Engineer: An arginine, long and positively charged, sits on a strand of our target, with leucines and valines close by. The protein is a methyltransferase family member from Promicromonospora, and the binder is a nanobody.

The target sequence is: MAAPSAVPTLIPAVSSAPPDLLSILDINRAAYDILARTYKGTAAVRQENAKKWLIQRLPEITTAGQRTALDVGCADGTHSRVLSALGYTVTGVDFSAQMISAARELTDDPTLPNKPSLLHGEFLAGRYVDEDGTRARIDGARFDLVLATAFVHLFPPDADDDAVRKVLSHVAPGGTALLSTTAAMSNRRGLELKVGAGGQVARRWRNHYTLEYFVWLVREAARDVFGVKVPVRPWVVVDPDSEGKLWVDVVVTRPA

The starting nanobody is: QVQLVESGGGLVQAGGSLRLSCAASGSIFANNIYGWYRQAPGKQRELVAAIDSLGLVDYADSVKGRFTISRDNAKNTVYLQMNSLKPGDTAVYYCNLVLYFPANADDYWGQGTQVTVSS

A model of the two together, with the target as the first chain:
Amino acid sequence: MAAPSAVPTLIPAVSSAPPDLLSILDINRAAYDILARTYKGTAAVRQENAKKWLIQRLPEITTAGQRTALDVGCADGTHSRVLSALGYTVTGVDFSAQMISAARELTDDPTLPNKPSLLHGEFLAGRYVDEDGTRARIDGARFDLVLATAFVHLFPPDADDDAVRKVLSHVAPGGTALLSTTAAMSNRRGLELKVGAGGQVARRWRNHYTLEYFVWLVREAARDVFGVKVPVRPWVVVDPDSEGKLWVDVVVTRPA
Amino acid sequence: QVQLVESGGGLVQAGGSLRLSCAASGSIFANNIYGWYRQAPGKQRELVAAIDSLGLVDYADSVKGRFTISRDNAKNTVYLQMNSLKPGDTAVYYCNLVLYFPANADDYWGQGTQVTVSS
């Protein structure tokens, strides 16, 4: 039985070939630095929507004293702050200096019981700087919840597979990963212009996955990383912040 | 640093055309994006059209098929050809330039030019 088509069709920009991994990460880092400048005016609405979204999808903290979470590609810390308010001990990572700066500002909130630890660095390289300027690593760390929303689609070919595998490698036994991307009618990828929540335009590399391809990508990664086949269950949901945009949410549990 | 000067705005009857220009001066790095934004009274500023240094374009749905963005790299100038204008296109139009430096990115805005479309 042949595997589904694993290679998204490229939608060429003027440059017909994708740059190498480091060039694409630089393009996307610059894009999110620009987009961060206009995010501030939408933070409250996004946080309320994120709370509703997370509560519907996450195990409740009922009897445990502490549960840990990793927010991969945390941007301005919206999901990290919601998880902290729900009782998680949160580590958030993002490669955009401007997003992490915004996240640190918004997280300086005396009402948060466990302020997220926010690390600036590139996820595949795994080298970070904390808020004190100290080098930090999370190699080998495992979390009860690993969140990767709107994240893996920003990597070039093969590196998006590596990113999914690394996300899953951080899931503790019995833990859960939640990954999401937009649902596309066909697999495609390339450079595109993005208009951020605050209206600013930036250029980024992006994969657009069908539901079937994204599920396949996660399922293959989970088999390899967990060493066993696990269920991968997708949902397609309407984006509360953007009419007509559909999301694919995927939840994967690592066996105990 | 970088300065942007818009021109070409004015009063036009519905169905008419205007061409906006935005001349950029200063240190204009080749890796960049020009954008045209507009803001009507009482409304949020919105992207109308964008074009990057590779020729990738994007348009707001409300202007697709009527507006065309183009650029002349030799003159560091971006243009917005606006055809089949409607009263709803009335706004101040702003030029935006995003520059990608080796370690960061920065953006610059023009002062805006008024476009008024009468019925």

Analyst: Every structure and binding effect here comes from computation, not measurement. Numbering runs sequentially along each chain, without an antibody scheme. Mutations are always in the binder, and each trial is compared with the reference, the best design so far. That is initially the starting nanobody, which the predictions cannot place reliably on the target.

Engineer: Describe how the V57L/D107E variant binds compared with the reference.

Analyst: It is predicted to bind about as the reference does. Both mutations lengthen a side chain while keeping its character, greasy in CDR2 and acidic in CDR3. The placement stays uncertain, and we keep the starting design.

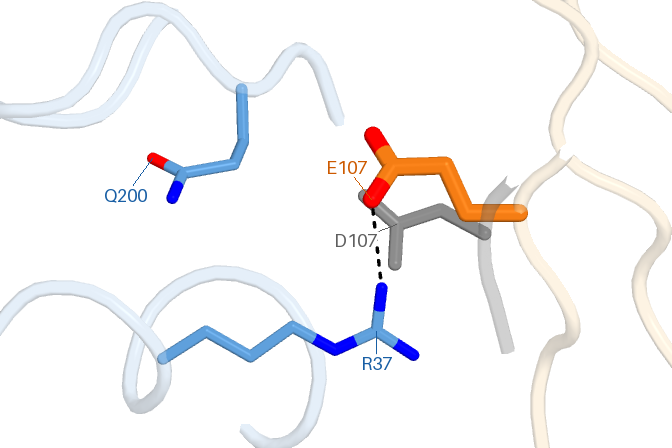
D107E near target R37 and Q200, with the old side chain gray, the new one orange and target residues blue. Dashes in these pictures mark polar contacts in a single prediction; the text follows the consensus of the predictions, so the two can differ.

Engineer: Can I order L54W/D106H without worrying about losing binding?

Analyst: No, predicted binding drops. CDR2 gains a bulky indole and CDR3 loses a negative charge, but with neither design docked convincingly, contacts cannot say which matters.

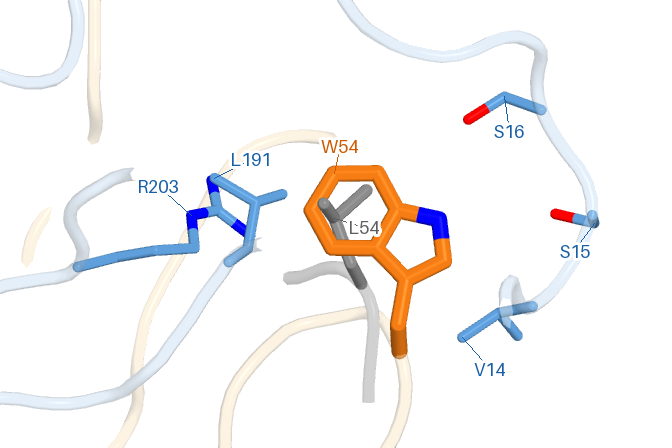
L54W with target V14, S15, S16, L191 and R203.

Engineer: Would D52S/D58N/D107S be a stronger or a weaker candidate?

Analyst: Weaker, the predictions suggest. Three aspartates, two in CDR2 and one in CDR3, become neutral polar residues. Losing charge might hurt, but there is no dependable interface to check that against.

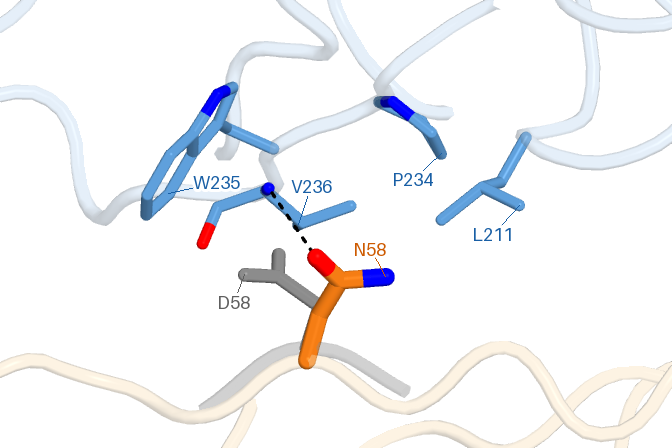
D58N with target L211, P234, W235 and V236, the old binder overlaid on the new pose.

Engineer: How does D52T/G55Q compare with the reference?

Analyst: It is expected to bind more weakly. CDR2 loses an acid and a glycine, whose flexibility often helps a loop turn. The pose remains unresolved, so either cause is speculative.

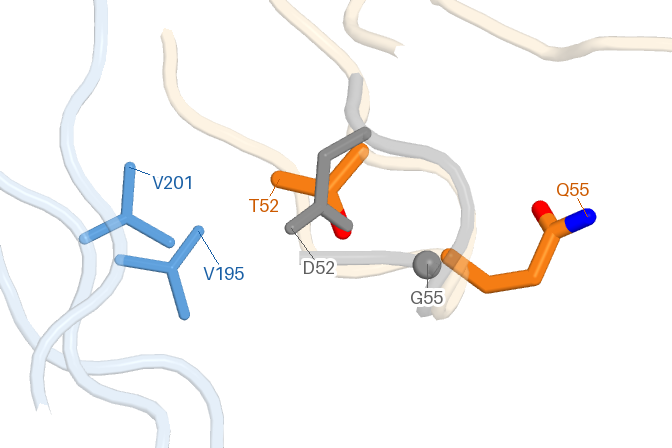
D52T/G55Q with target V195 and V201, the old binder overlaid on the new pose.

Engineer: Can I order I33W/D107S and keep binding?

Analyst: No, computed binding falls. A large aromatic replaces the CDR1 isoleucine and CDR3 loses an acid, with no trustworthy contacts to explain the decline.

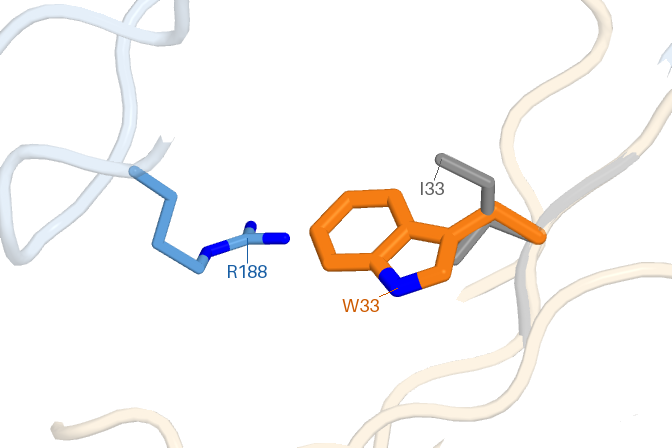
I33W with target R188, the old binder overlaid on the new pose.

Engineer: Is L56F/V57Y a stronger or a weaker candidate?

Analyst: Weaker, as modelled. Adjacent aliphatic residues in CDR2 become aromatic, but the extra surface yields no settled binding mode, and the cause is unclear.

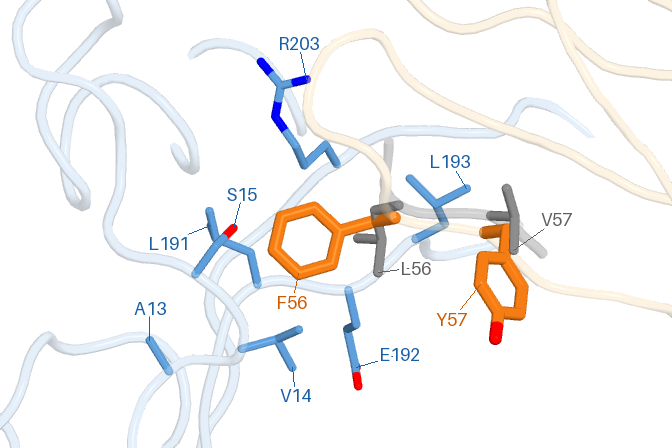
L56F/V57Y with target residues including L191, E192, L193 and R203.

Engineer: Describe how I33V/S53W/Y100F binds.

Analyst: More weakly than the reference, by prediction. It trims CDR1, enlarges CDR2 and removes a hydroxyl from CDR3. Again the docking is too uncertain to interpret, so the starting design remains the reference.

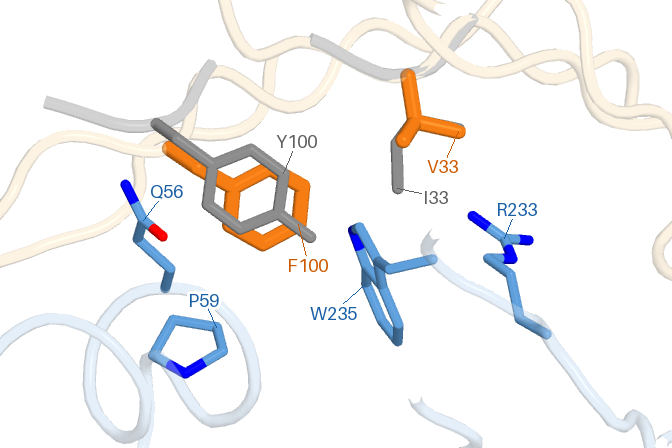
Y100F/I33V with target Q56, P59, R233 and W235, the old binder overlaid on the new pose.

Engineer: Can I order V98L/P102R without risking binding?

Analyst: Yes, binding is predicted to improve, and a credible pose emerges. In CDR3, L98 rests against I34 on a target helix, while R102 finds no consistent partner. Leucine's longer reach may supply a hydrophobic anchor, though removing proline could also free the loop. Both mutations enter the reference.

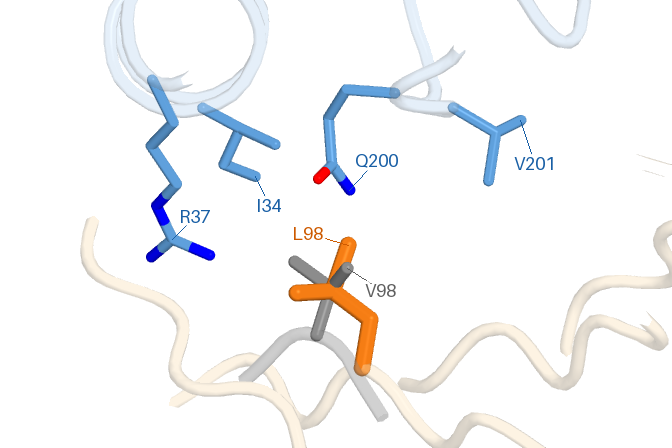
V98L with target I34, R37, Q200 and V201.

Engineer: Would L56V/D106S be stronger or weaker?

Analyst: Much weaker, according to the predictions. In the reference, binder L56 lies along target strand residues L191, E192 and L193, and binder D106 grazes target R37. The variant loses its defined pose. Valine may be too short to cover that strand, although the lost acid could contribute. Neither mutation stays.

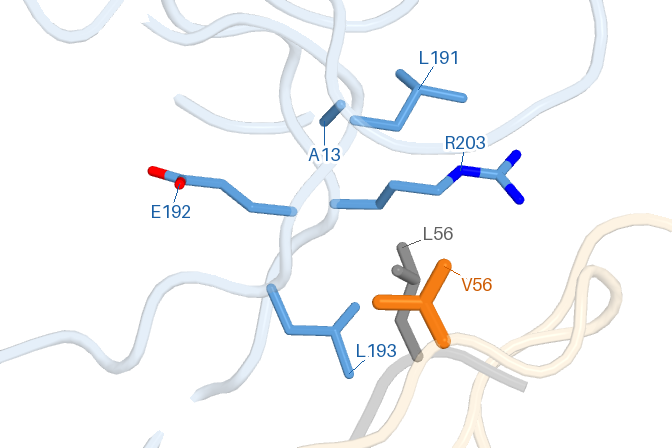
L56V with target A13, L191, E192, L193 and R203.

Engineer: How does N31D/Y100L bind relative to the reference?

Analyst: It is predicted to bind far more tightly. In CDR1, N31 hydrogen-bonds to target R203, and D31 turns that into a salt bridge, a plausible gain from adding negative charge at the same size. In CDR3, Y100 leans on target I34 and hydrogen-bonds to the backbone of R203, whereas L100 only brushes both. Binder D52 also loses a packing contact with R203. The charge pair is the easier explanation, but the mutations are not separated, and both are carried forward.

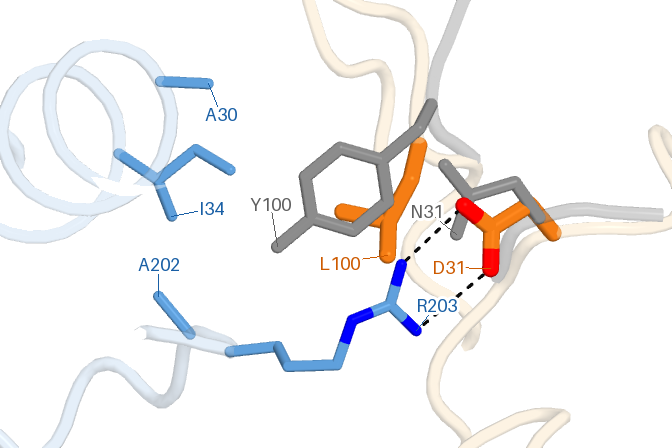
Y100L/N31D with target A30, I34, A202 and R203.

Engineer: Can I order L56R/D107H without losing binding?

Analyst: No, expect a large drop, with no reliable placement left. Binder L56 now contacts target R203 as well as L191 through L193, and binder D107 forms a salt bridge with target R37. The variant would put a positive charge beside one arginine and withdraw the other's acidic partner. Either could be costly, so the reference stands.

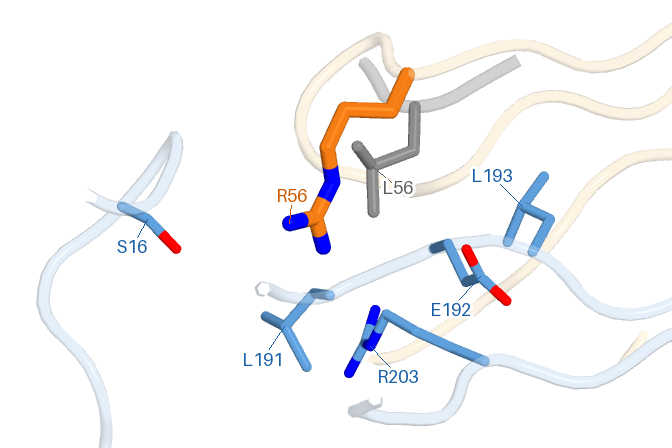
L56R with target S16, L191, E192, L193 and R203, the variant overlaid on the earlier pose.

Engineer: Is L100F/F101L/R102K a stronger or a weaker candidate?

Analyst: Far weaker, in the modelling. F100 presses on target I34, which L100 only skims, and position 101 has no persistent contact either way. However, the reference's R102 now has a salt bridge with target D26, which K102 fails to keep. The pose shifts, taking binder L54 off target R203 and binder L98 off target I34. One closer contact apparently cannot repay those losses, and we keep the reference.

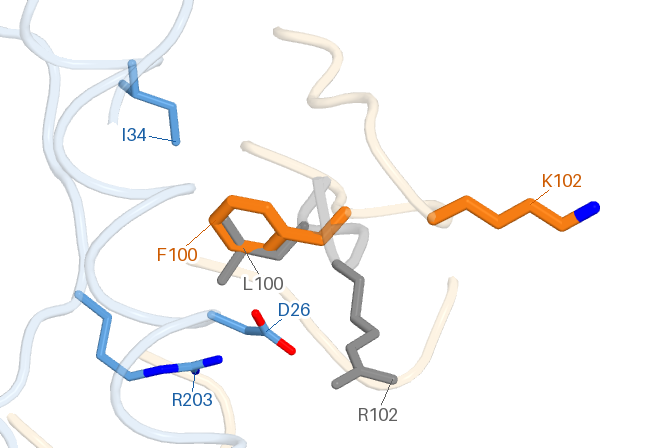
L100F/R102K with target D26, I34 and R203.

Engineer: Describe how I33Y/A103I binds.

Analyst: Its predicted binding is far weaker than the reference's, and the docking becomes uncertain. Binder I33 sits against target A202, while binder A103 lightly meets target A30 and D33. Both replacements are larger, so crowding is a reasonable guess at either site.

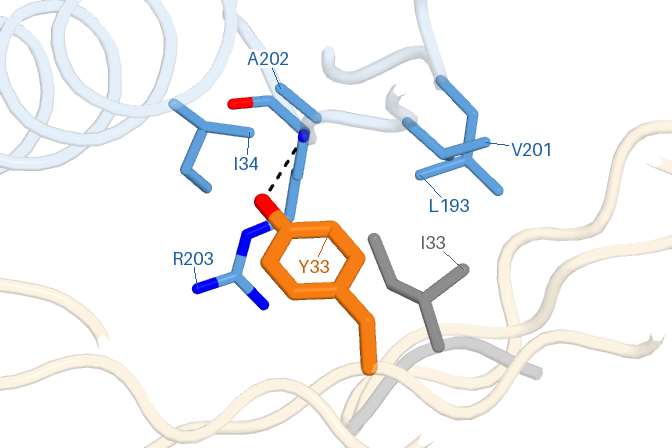
I33Y with target I34, L193, V201, A202 and R203.

Engineer: Can I order D52T/L98F and expect binding to hold?

Analyst: No, computed binding falls sharply and the pose is no longer credible. In the reference, binder D52 touches target L193 and forms a salt bridge with R203, which neutral threonine cannot do. Phenylalanine may also fit poorly where binder L98 meets target I34. Their shares of the loss are unknown.

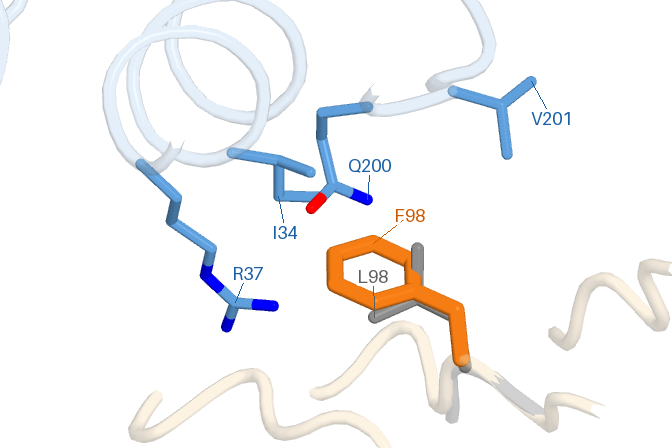
L98F with target I34, R37, Q200 and V201, the variant overlaid on the earlier pose.

Engineer: Would D31E/D52G/D106N be stronger or weaker?

Analyst: Much weaker, it seems from the predictions, with no settled pose. Binder D31 and D52 both pair with target R203. Glutamate keeps one charge but moves it outward, and glycine removes the other. D106N also neutralizes an acid at the edge of target R37. Disrupted pairing around R203 is a plausible cause, though this does not show that glutamate alone would fail.

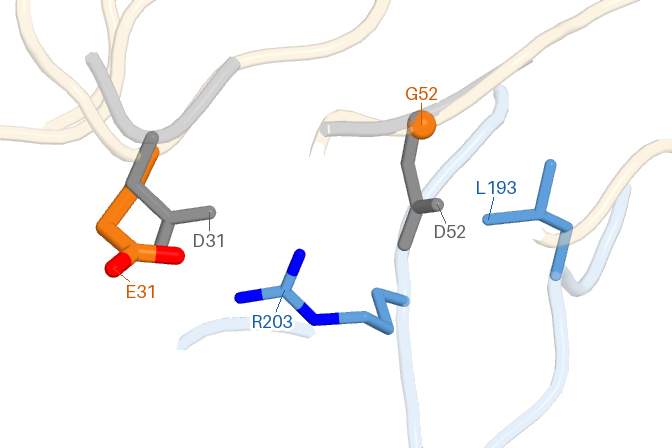
D31E/D52G with target L193 and R203, the variant overlaid on the earlier pose.

Engineer: How does I33A/V57T/F101R compare?

Analyst: It is expected to bind far more weakly, and its placement is unreliable. Binder I33 contacts target A202, binder V57 just reaches target L193, and binder F101 has no lasting partner. Alanine could leave a gap against the strand, but the two more polar replacements might also unsettle their loops. The reference is unchanged.

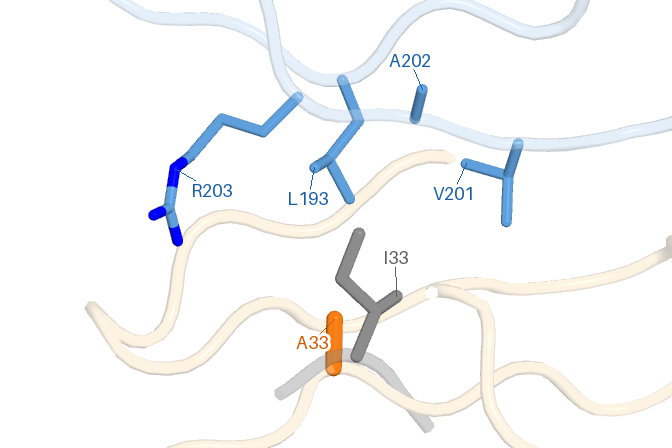
I33A with target L193, V201, A202 and R203, the variant overlaid on the earlier pose.

Engineer: Can I order V57L/D58L/A103D without worrying about binding?

Analyst: Yes, predicted binding improves. In CDR2, D58 contacts only target L193, whereas L58 spreads across L193, K194 and V195. Leucine probably suits this largely hydrophobic stretch better than a carboxylate. L57 merely grazes L193, as valine does, and D103 gives up alanine's faint contacts with target A30 and D33. The contacts point to D58L without isolating it, and all three are kept.

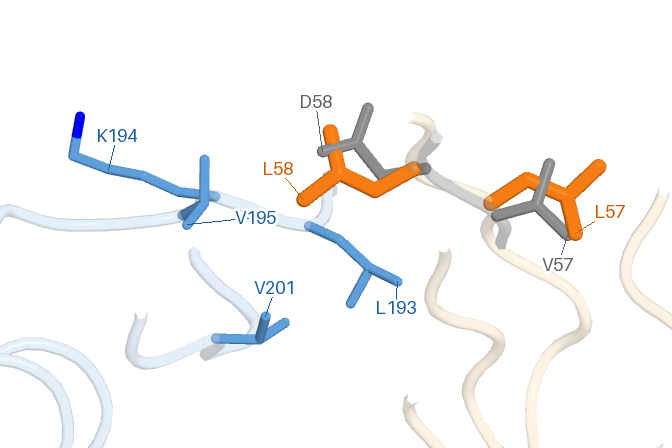
D58L/V57L with target L193, K194, V195 and V201.

Engineer: Which design is best overall?

Analyst: That one, carrying N31D/V57L/D58L/V98L/Y100L/P102R/A103D. It is predicted to bind far better than the start, with a confidently modelled interface.

Its sequence is: QVQLVESGGGLVQAGGSLRLSCAASGSIFADNIYGWYRQAPGKQRELVAAIDSLGLLLYADSVKGRFTISRDNAKNTVYLQMNSLKPGDTAVYYCNLLLLFRDNADDYWGQGTQVTVSS

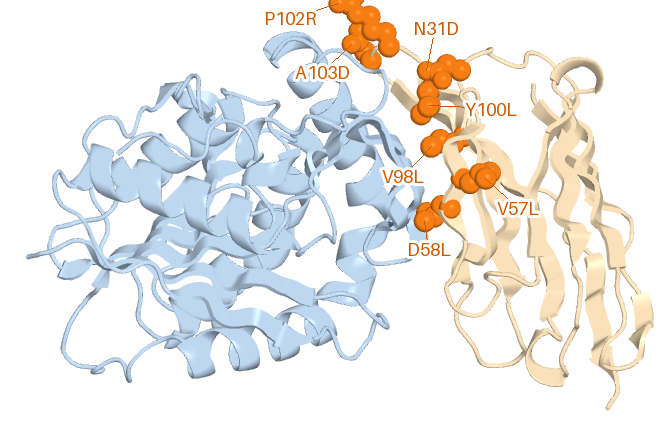
The whole final complex, with the target pale blue, the binder pale orange and side chains that differ from the start as orange spheres.

Engineer: What does this target want from a binder?

Analyst: The predictions favor acids around target R203 and aliphatic side chains over the neighboring strands. Binder D31 and D52 form salt bridges with that arginine, and L54 and L56 lie against it. Binder L56 and L58 cover target L191 through V195, while binder I33 meets target V201 and A202. Binder A50 and framework L47 add contact with target V201, and framework Y37 hydrogen-bonds to the backbone of target G199. On the helix, binder L98 and A105 rest against target I34, and A105 makes a backbone hydrogen bond to target R37.

The predictions disfavor variants that remove the acid at binder position 52, shorten or charge L56, markedly enlarge or shrink I33, or put phenylalanine at 98 or 100. Each of those changes comes with other mutations, so they are cautions rather than individual verdicts. The favored pattern is short acids at 31 and 52, isoleucine at 33, and leucines at 54, 56, 58 and 98.